# Editing a nanobody against a DUF4830 protein

The target, a DUF4830 domain-containing protein from Bacillales: MRSKGIYFISLILLLVACSAQENEQHNKYLSEYGWHAKKLLAKETFVLKMPEELLVNYEANALFFFREYEGEEVTQFLYLLKERDTERERLKAVIYECNGEIIGGHGILPNWIPGIFRLEDKERLQEDKKI

The starting binder, a nanobody (VHH): QVQLVESGGGLVQAGGSLRLACIASGRTSLIRTMAWFRQAPGKEREFVAAINRNDGSTYYGESVKGRFTISRDNAKNTVYLQMNRLKPEDTAVYFCAASLIKYSGELTEEMVDFWGQGTQVTVSS

Co-folded model of the target and the binder:
């Protein structure tokens, strides 16, 4: 009974440490482009399989990393950001990992067409009065 | 913008069936997940069902599992909710929802990027 309790506590501590490292890595990644995570909303692991039409639409928004990772297992992280749009709705960011490494990401702008943007585009969004 | 327009709501007797439709229009090419939520009077909006555009996988809330079926017609940009064996507790406004991310499970409201206007479903005893 006690030995099982000790293993369970140790496993929980290991999982917390891995989550803290992921959060730190993601916070650093986002902050390089001027974004600040408020809350992790979702985490999902799946094999990346995107119809050509979807890939073309991402690429039309200058998001080119998906094609290289077709067929690979990726982990998608959805974050609520501290930053807000002009209608006071918080922005979101999506980070993708493959084999524990960040392979790319993008933002979500709730009141703008097409609704996604490159994380590098904060200054442009400010100049265009989107944020 | 994406516009989501629901139809097919109405009044139905308990034990009956109803089919809701949601037509997506506008710049829909980046939608990865479509879903249904519902809100009964005086209650919080709750997840009903979701379907992923890419692989067609579906997910259901516990209260509707086995009775409701979500499906889609990609050519028409339309998602359906077939509701069978309806109960008075299913009475609610049903909202179509869309998300720009893939998720294999119940969506929360924070994961939704676009909402429809809602359609009323009333189940009489």
């Amino acid at each position: 009974m006690r030995s099982k309790g000790i293993y369970f506590i140790s496993l929980i501590l290991l999982l917390v440490a891995c989550s803290a490292q992921e959060n730190e890595q993601h916070n650093k990644y986002l902050s390089e482009y001027g974004w600040h995570a408020k809350k992790l909303l979702a985490k999902e692991t799946f094999v990346l399989k995107m119809p050509e039409e979807l890939l073309v639409n991402y690429e039309a928004n200058a998001l080119f990393f998906f094609r290289e990772y077709e067929g690979e297992e990726v982990t998608q992280f959805l974050y609520l950001l501290k930053e807000r749009d002009t209608e006071r709705e918080r922005l979101k960011a999506v980070i993708y990992e493959c084999n524990g490494e960040i392979i790319g990401g993008h933002g979500i702008l709730p009141n703008w067409i097409p609704g996604i943007f490159r994380l590098e585009d904060k200054e442009r969004l400010q100049e265009d009065k989107k944020i | 913008q994406v516009q989501l327009v629901e139809s097919g709501g109405g009044l139905v007797q308990a034990g009956g069936s109803l089919r809701l439709a949601c037509i997506a229009s506008g710049r829909t090419s980046l939608i990865r997940t479509m879903a249904w939520f519902r809100q009964a009077p005086g209650k919080e909006r709750e997840f009903v069902a979701a379907i992923n555009r890419n692989d067609g996988s579906t997910y259901y809330g516990e209260s509707v599992k086995g009775r409701f079926t979500i499906s889609r017609d990609n050519a028409k940009n339309t998602v359906y909710l077939q509701m069978n064996r309806l109960k008075p507790e299913d009475t609610a406004v049903y909202f179509c929802a869309a998300s720009l991310i893939k998720y294999s499970g119940e969506l929360t409201e924070e994961m939704v990027d676009f909402w429809g206007q809602g359609t009323q479903v009333t189940v009489s005893s």

The site spans helix, strand and loop. The binder's CDR1 meets the target's helical Leu54, Asn57 and Tyr58 and loop residues Ile113 and Ile116. CDR3 lies across target strands, where hydrophobic Phe46 and Leu78 accompany charged Lys39, Glu44 and Lys92. Numbering is sequential along each chain, following no antibody scheme. All structures and outcomes here are computed predictions, not laboratory measurements.

1. The first round makes S29N in CDR1, and the modelled interface deteriorates relative to the starting design. Like serine, asparagine rests against the target's Asn57 and hydrogen-bonds to it, and it adds a backbone hydrogen bond. These contacts do not explain the decline.

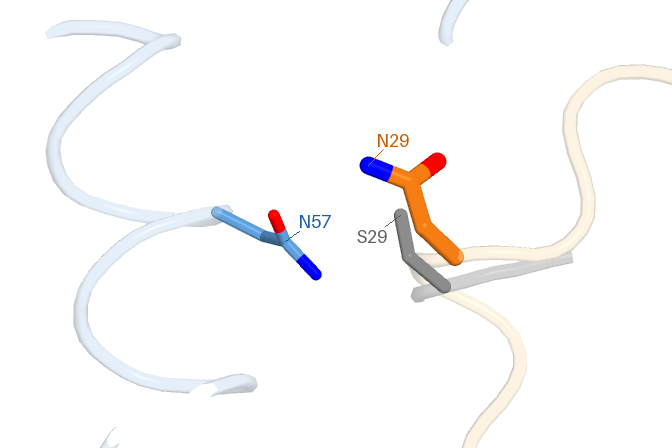
S29N beside target Asn57, with the old side chain gray, the new one orange and the target blue. Here and below, any dashes link polar atoms that lie close in one sampled model; a bond that most other predictions lack is treated as absent in the text.

2. With R27L and R32Y, both in CDR1, the modelled interface deteriorates. Leu27 keeps contact with target Ile113 and adds Pro114. Tyr32 stays against target Leu54 but trades arginine's hydrogen bonds to Tyr58 and Tyr96 for one to the Lys49 backbone. That trade may outweigh contacts gained elsewhere, though this round cannot separate the edits.

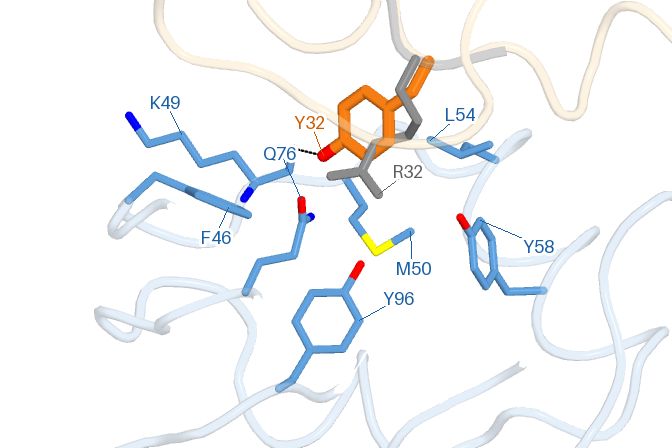
R32Y among target residues including Lys49, Leu54, Tyr58 and Tyr96.

3. E110R in CDR3 makes the modelled interface deteriorate sharply. The binder's Glu110 forms a salt bridge with target Lys39, lies against Leu41 and makes a backbone hydrogen bond to Lys92. With arginine, no reliable binding arrangement is predicted, plausibly because a positive charge now faces those lysines.

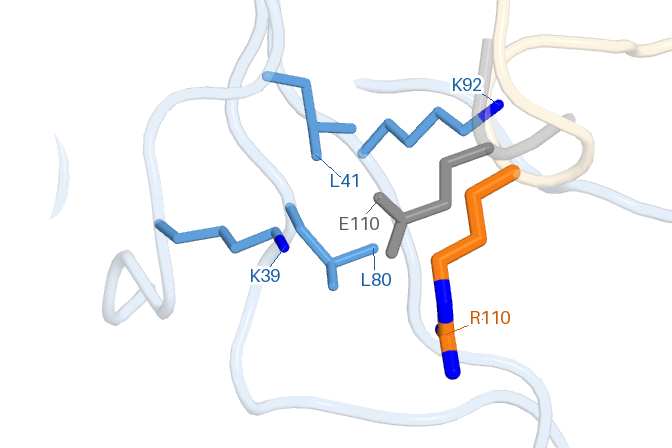
E110R with target Lys39, Leu41, Leu80 and Lys92.

4. R53W changes CDR2, and the modelled interface improves. Neither arginine nor tryptophan touches the target consistently, and the binder's neighbouring Asn54 loses its hydrogen bond to the backbone of target Lys49, so the contacts leave the gain unexplained. R53W is carried forward in the best design so far.

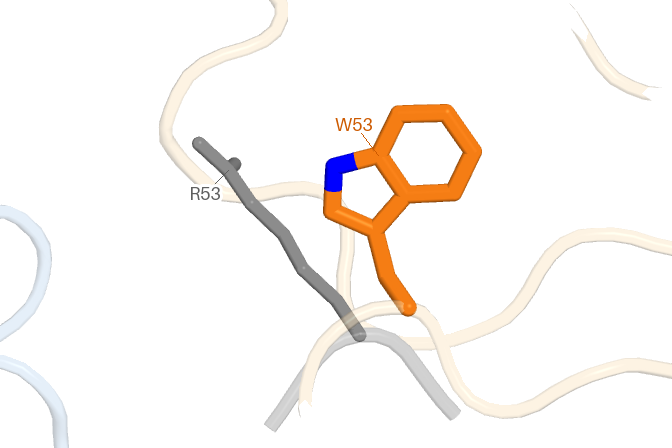
R53W, with no target residue close enough to draw.

5. After S104P in CDR3, the modelled interface deteriorates greatly. Ser104 hydrogen-bonds to target Glu44 through both backbone and side chain, whereas the proline variant cannot be placed with confidence. Proline has neither a hydroxyl nor a backbone NH and restricts the loop's shape, any of which could matter.

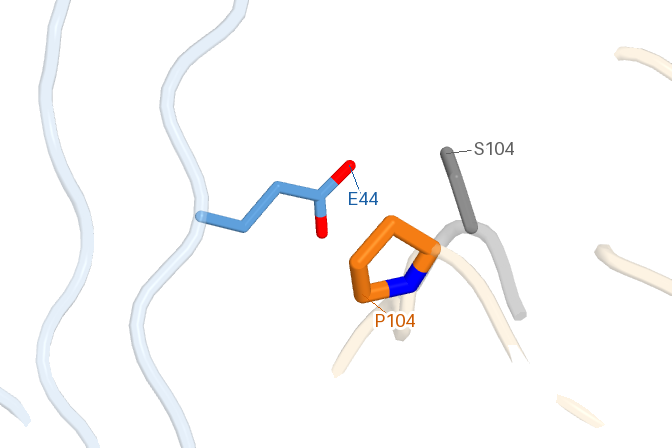
S104P beside target Glu44.

6. This round tries R32Y alone on the best design so far, and the modelled interface deteriorates steeply. Tyrosine preserves contact with target Leu54 but loses the hydrogen bond to Tyr58. CDR3 also gives up contacts with target Ile108, Gln76 and Glu44, suggesting that a rigid ring in place of flexible arginine disturbs how the binder sits.

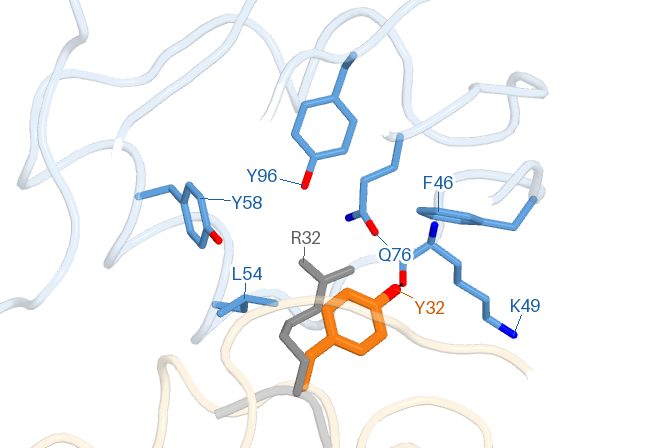
R32Y with nearby target residues, including Leu54, Tyr58 and Gln76.

7. Pairing L30F in CDR1 with D113E in CDR3 improves the modelled interface. Phe30 meets the same target residues as leucine: Asn57, Tyr58 and Ile116. Glu113 retains the salt bridge to target Lys92 and now also nestles against that lysine and Ile108, while binder Met111 loses touch with target Leu78. The larger side chains may fill the site better, but neither can be credited alone. Both are carried forward.

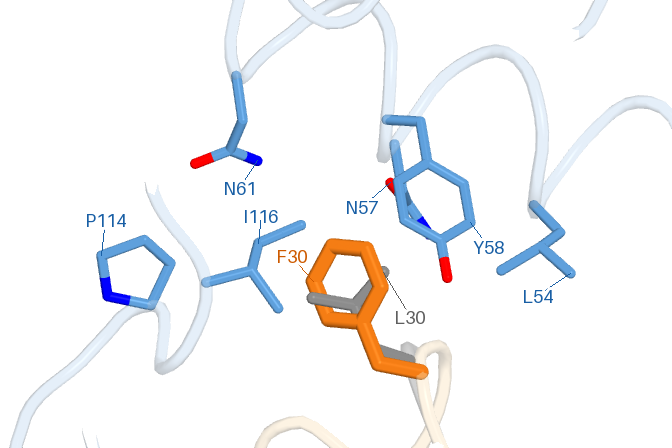
L30F among target residues including Asn57, Tyr58 and Ile116.

8. F30I and E110D come together, and the modelled interface deteriorates. Branched Ile30 only grazes target Leu54, Pro114 and Ile116, giving up phenylalanine's close fit. Asp110 keeps the contacts with target Leu41 and Lys92 but loses the Lys39 salt bridge, probably because it is shorter. Either loss could account for the result.

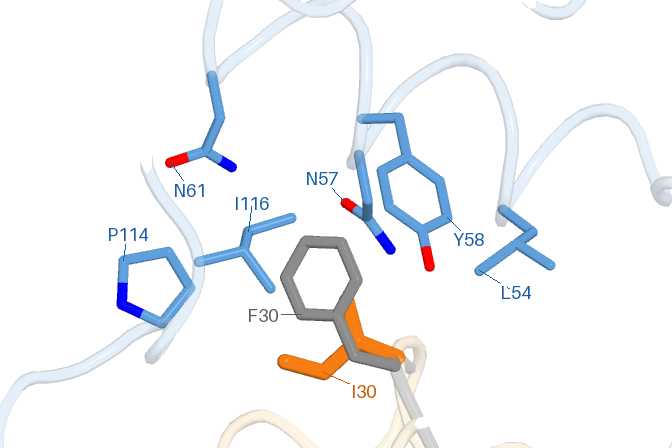
F30I with target residues including Leu54, Tyr58, Pro114 and Ile116.

9. Under S29G in CDR1 and K102P in CDR3, the modelled interface deteriorates severely. Binder position 29 makes only glancing contact before and after. Pro102 retains the backbone hydrogen bond to target Gln76 but loses lysine's contact with Phe46, and binder Asn54 parts from target Pro51. Lost packing or altered flexibility in either loop may be responsible.

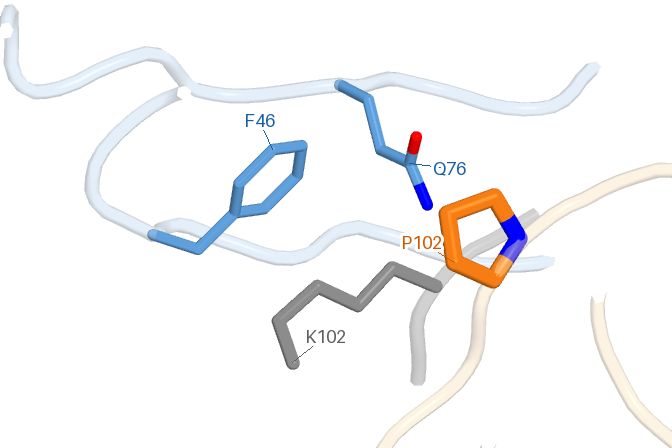
K102P with target Phe46 and Gln76.

10. K102F leaves the modelled interface essentially unchanged. Phenylalanine keeps the contacts with target Phe46 and Gln76 and extends to hydrophobic Met50 and Leu54. Losses elsewhere, including binder Ser104's side-chain hydrogen bond to target Glu44, may offset the gains. The best design so far keeps Lys102.

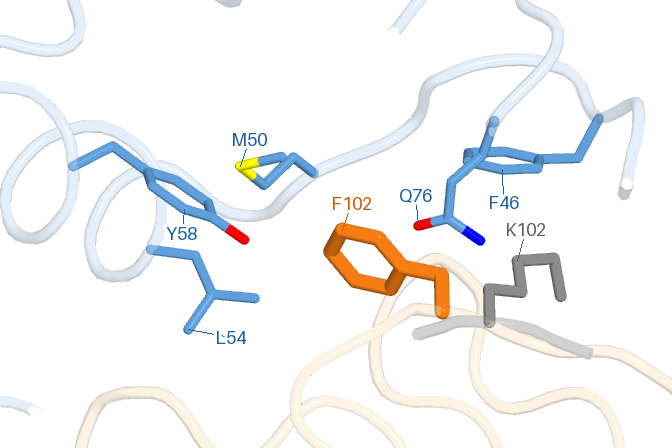
K102F among target Phe46, Met50, Leu54, Tyr58 and Gln76.

11. When CDR3 takes I101S and V112L, the modelled interface deteriorates drastically. Beforehand, Ile101 sits against target Gln76 and Leu78, while Val112 merely brushes target Lys92. Afterwards, no dependable placement emerges. Replacing a hydrophobic contact with small, polar serine seems the likelier cause, but the edits are not tested separately.

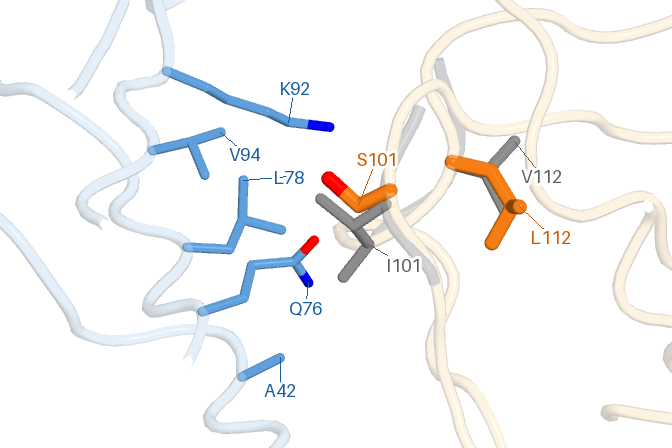
I101S and V112L with target Ala42, Gln76, Leu78, Lys92 and Val94.

12. K102D with E110Y makes the modelled interface deteriorate heavily. The complex becomes too uncertain to assign contacts. Aspartate offers target Phe46 less hydrocarbon than lysine does and might repel Glu44, while tyrosine cannot replace glutamate's salt bridge to target Lys39. Either or both could be at fault.

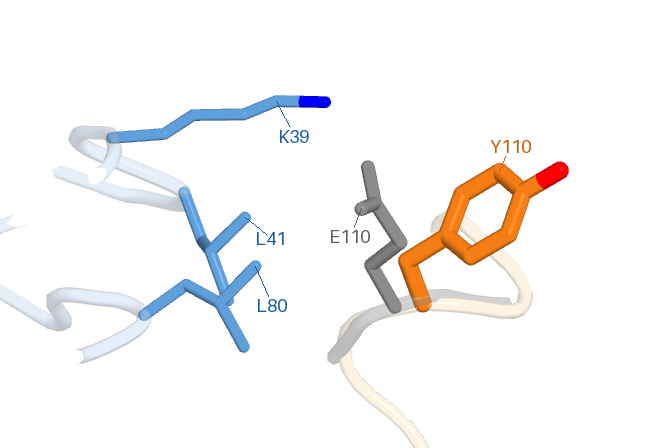
E110Y, laid onto the earlier design's pose, with target Lys39, Leu41 and Leu80.

13. With S29D in CDR1 and N54Y in CDR2, the modelled interface improves. Asp29 settles against target Asn57, which serine only skims. The binder's Tyr54 keeps asparagine's contact with target Pro51 and also reaches the target's Leu54, a nonpolar patch that plausibly suits a ring. Binder Arg32 regains its hydrogen bond to target Tyr58. Both edits join the best design so far, their separate contributions unknown.

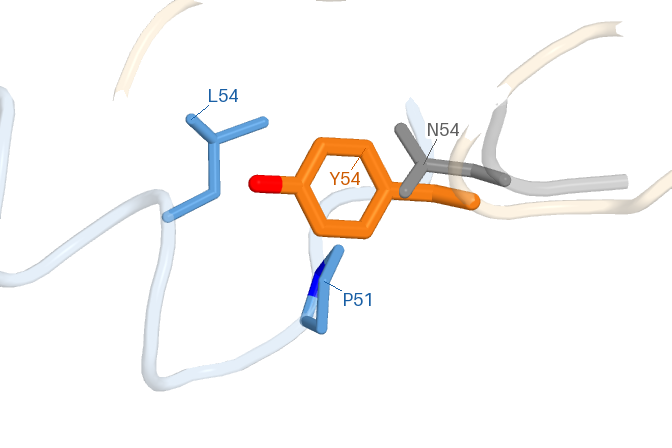
N54Y beside target Pro51 and Leu54.

14. Following K102R, the modelled interface holds about level. Arginine preserves lysine's contacts with target Phe46 and Gln76 and adds a salt bridge to Glu44. The cost of taking charged groups out of water may cancel that benefit. The edit is not kept.

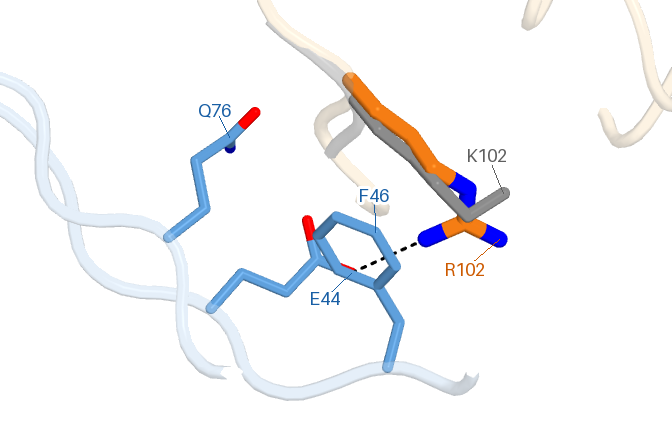
K102R with target Glu44, Phe46 and Gln76.

15. This round combines S104K and E110D, and the modelled interface deteriorates. Lys104 replaces serine's hydrogen bonds to target Glu44 with packing and a salt bridge, and bonds to the Thr45 backbone. Asp110 again lacks the bridge to target Lys39. That recurring loss is suggestive, although E110D is never tried alone.

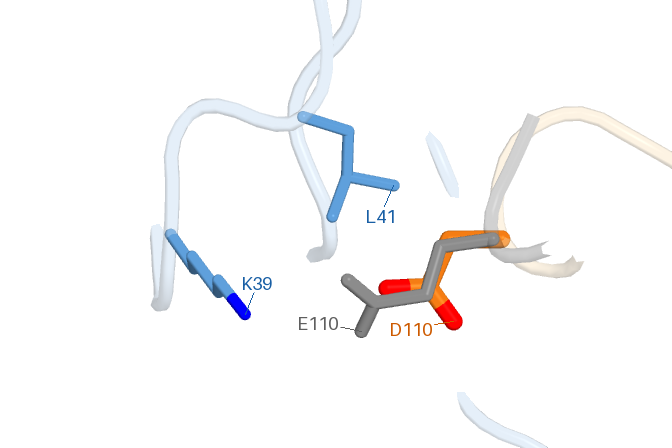
E110D beside target Lys39 and Leu41.

16. Y103R and F114L, both in CDR3, leave the modelled interface much as it was. Arg103 exchanges tyrosine's packing against target Ala42 and Glu44 for a salt bridge to Glu44, perhaps an even trade. Leu114 loses phenylalanine's faint contact with target Pro110. Neither edit is retained.

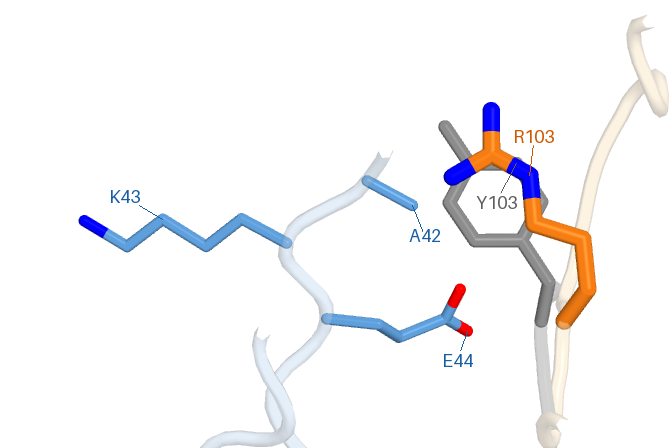
Y103R with target Ala42, Lys43 and Glu44.

The best design overall comes from round 13 and carries S29D, L30F, R53W, N54Y and D113E. Its modelled interface is far better than the starting one and is predicted with confidence.

Final sequence: QVQLVESGGGLVQAGGSLRLACIASGRTDFIRTMAWFRQAPGKEREFVAAINWYDGSTYYGESVKGRFTISRDNAKNTVYLQMNRLKPEDTAVYFCAASLIKYSGELTEEMVEFWGQGTQVTVSS

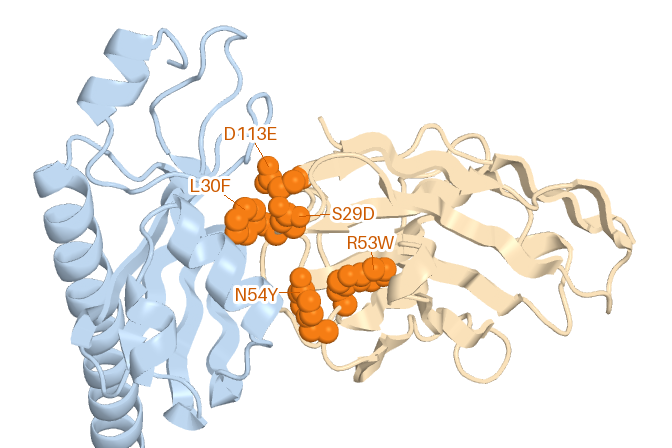
The final complex, with the target pale blue, the binder pale orange and side chains that differ from the start as orange spheres.

Against this target, the predictions favor a CDR3 that combines acidic reach with close packing. They prefer glutamate at 110 for target Lys39 and serine at 104 for hydrogen bonds to target Glu44. Paired edits also point to glutamate at 113 for target Lys92 and hydrophobic isoleucine at 101 against target Gln76 and Leu78. Position 102 accepts lysine, arginine or phenylalanine, all large enough to lie against target Phe46, and 103 appears to tolerate tyrosine or arginine.

In CDR1 and CDR2, the predictions favor arginine at 32, hydrogen-bonded to target Tyr58, and tryptophan at 53, for reasons the contacts do not reveal. Phenylalanine at 30, aspartate at 29 and tyrosine at 54 appear to suit the target's helix and nearby loops, though each arrives with a partner edit.

The predictions argue against asparagine at 29, tyrosine at 32, proline at 104 and arginine at 110. With less certainty, they disfavor isoleucine at 30, serine at 101, proline or aspartate at 102, and aspartate or tyrosine at 110. An added hydrogen bond or salt bridge does not by itself promise stronger predicted binding.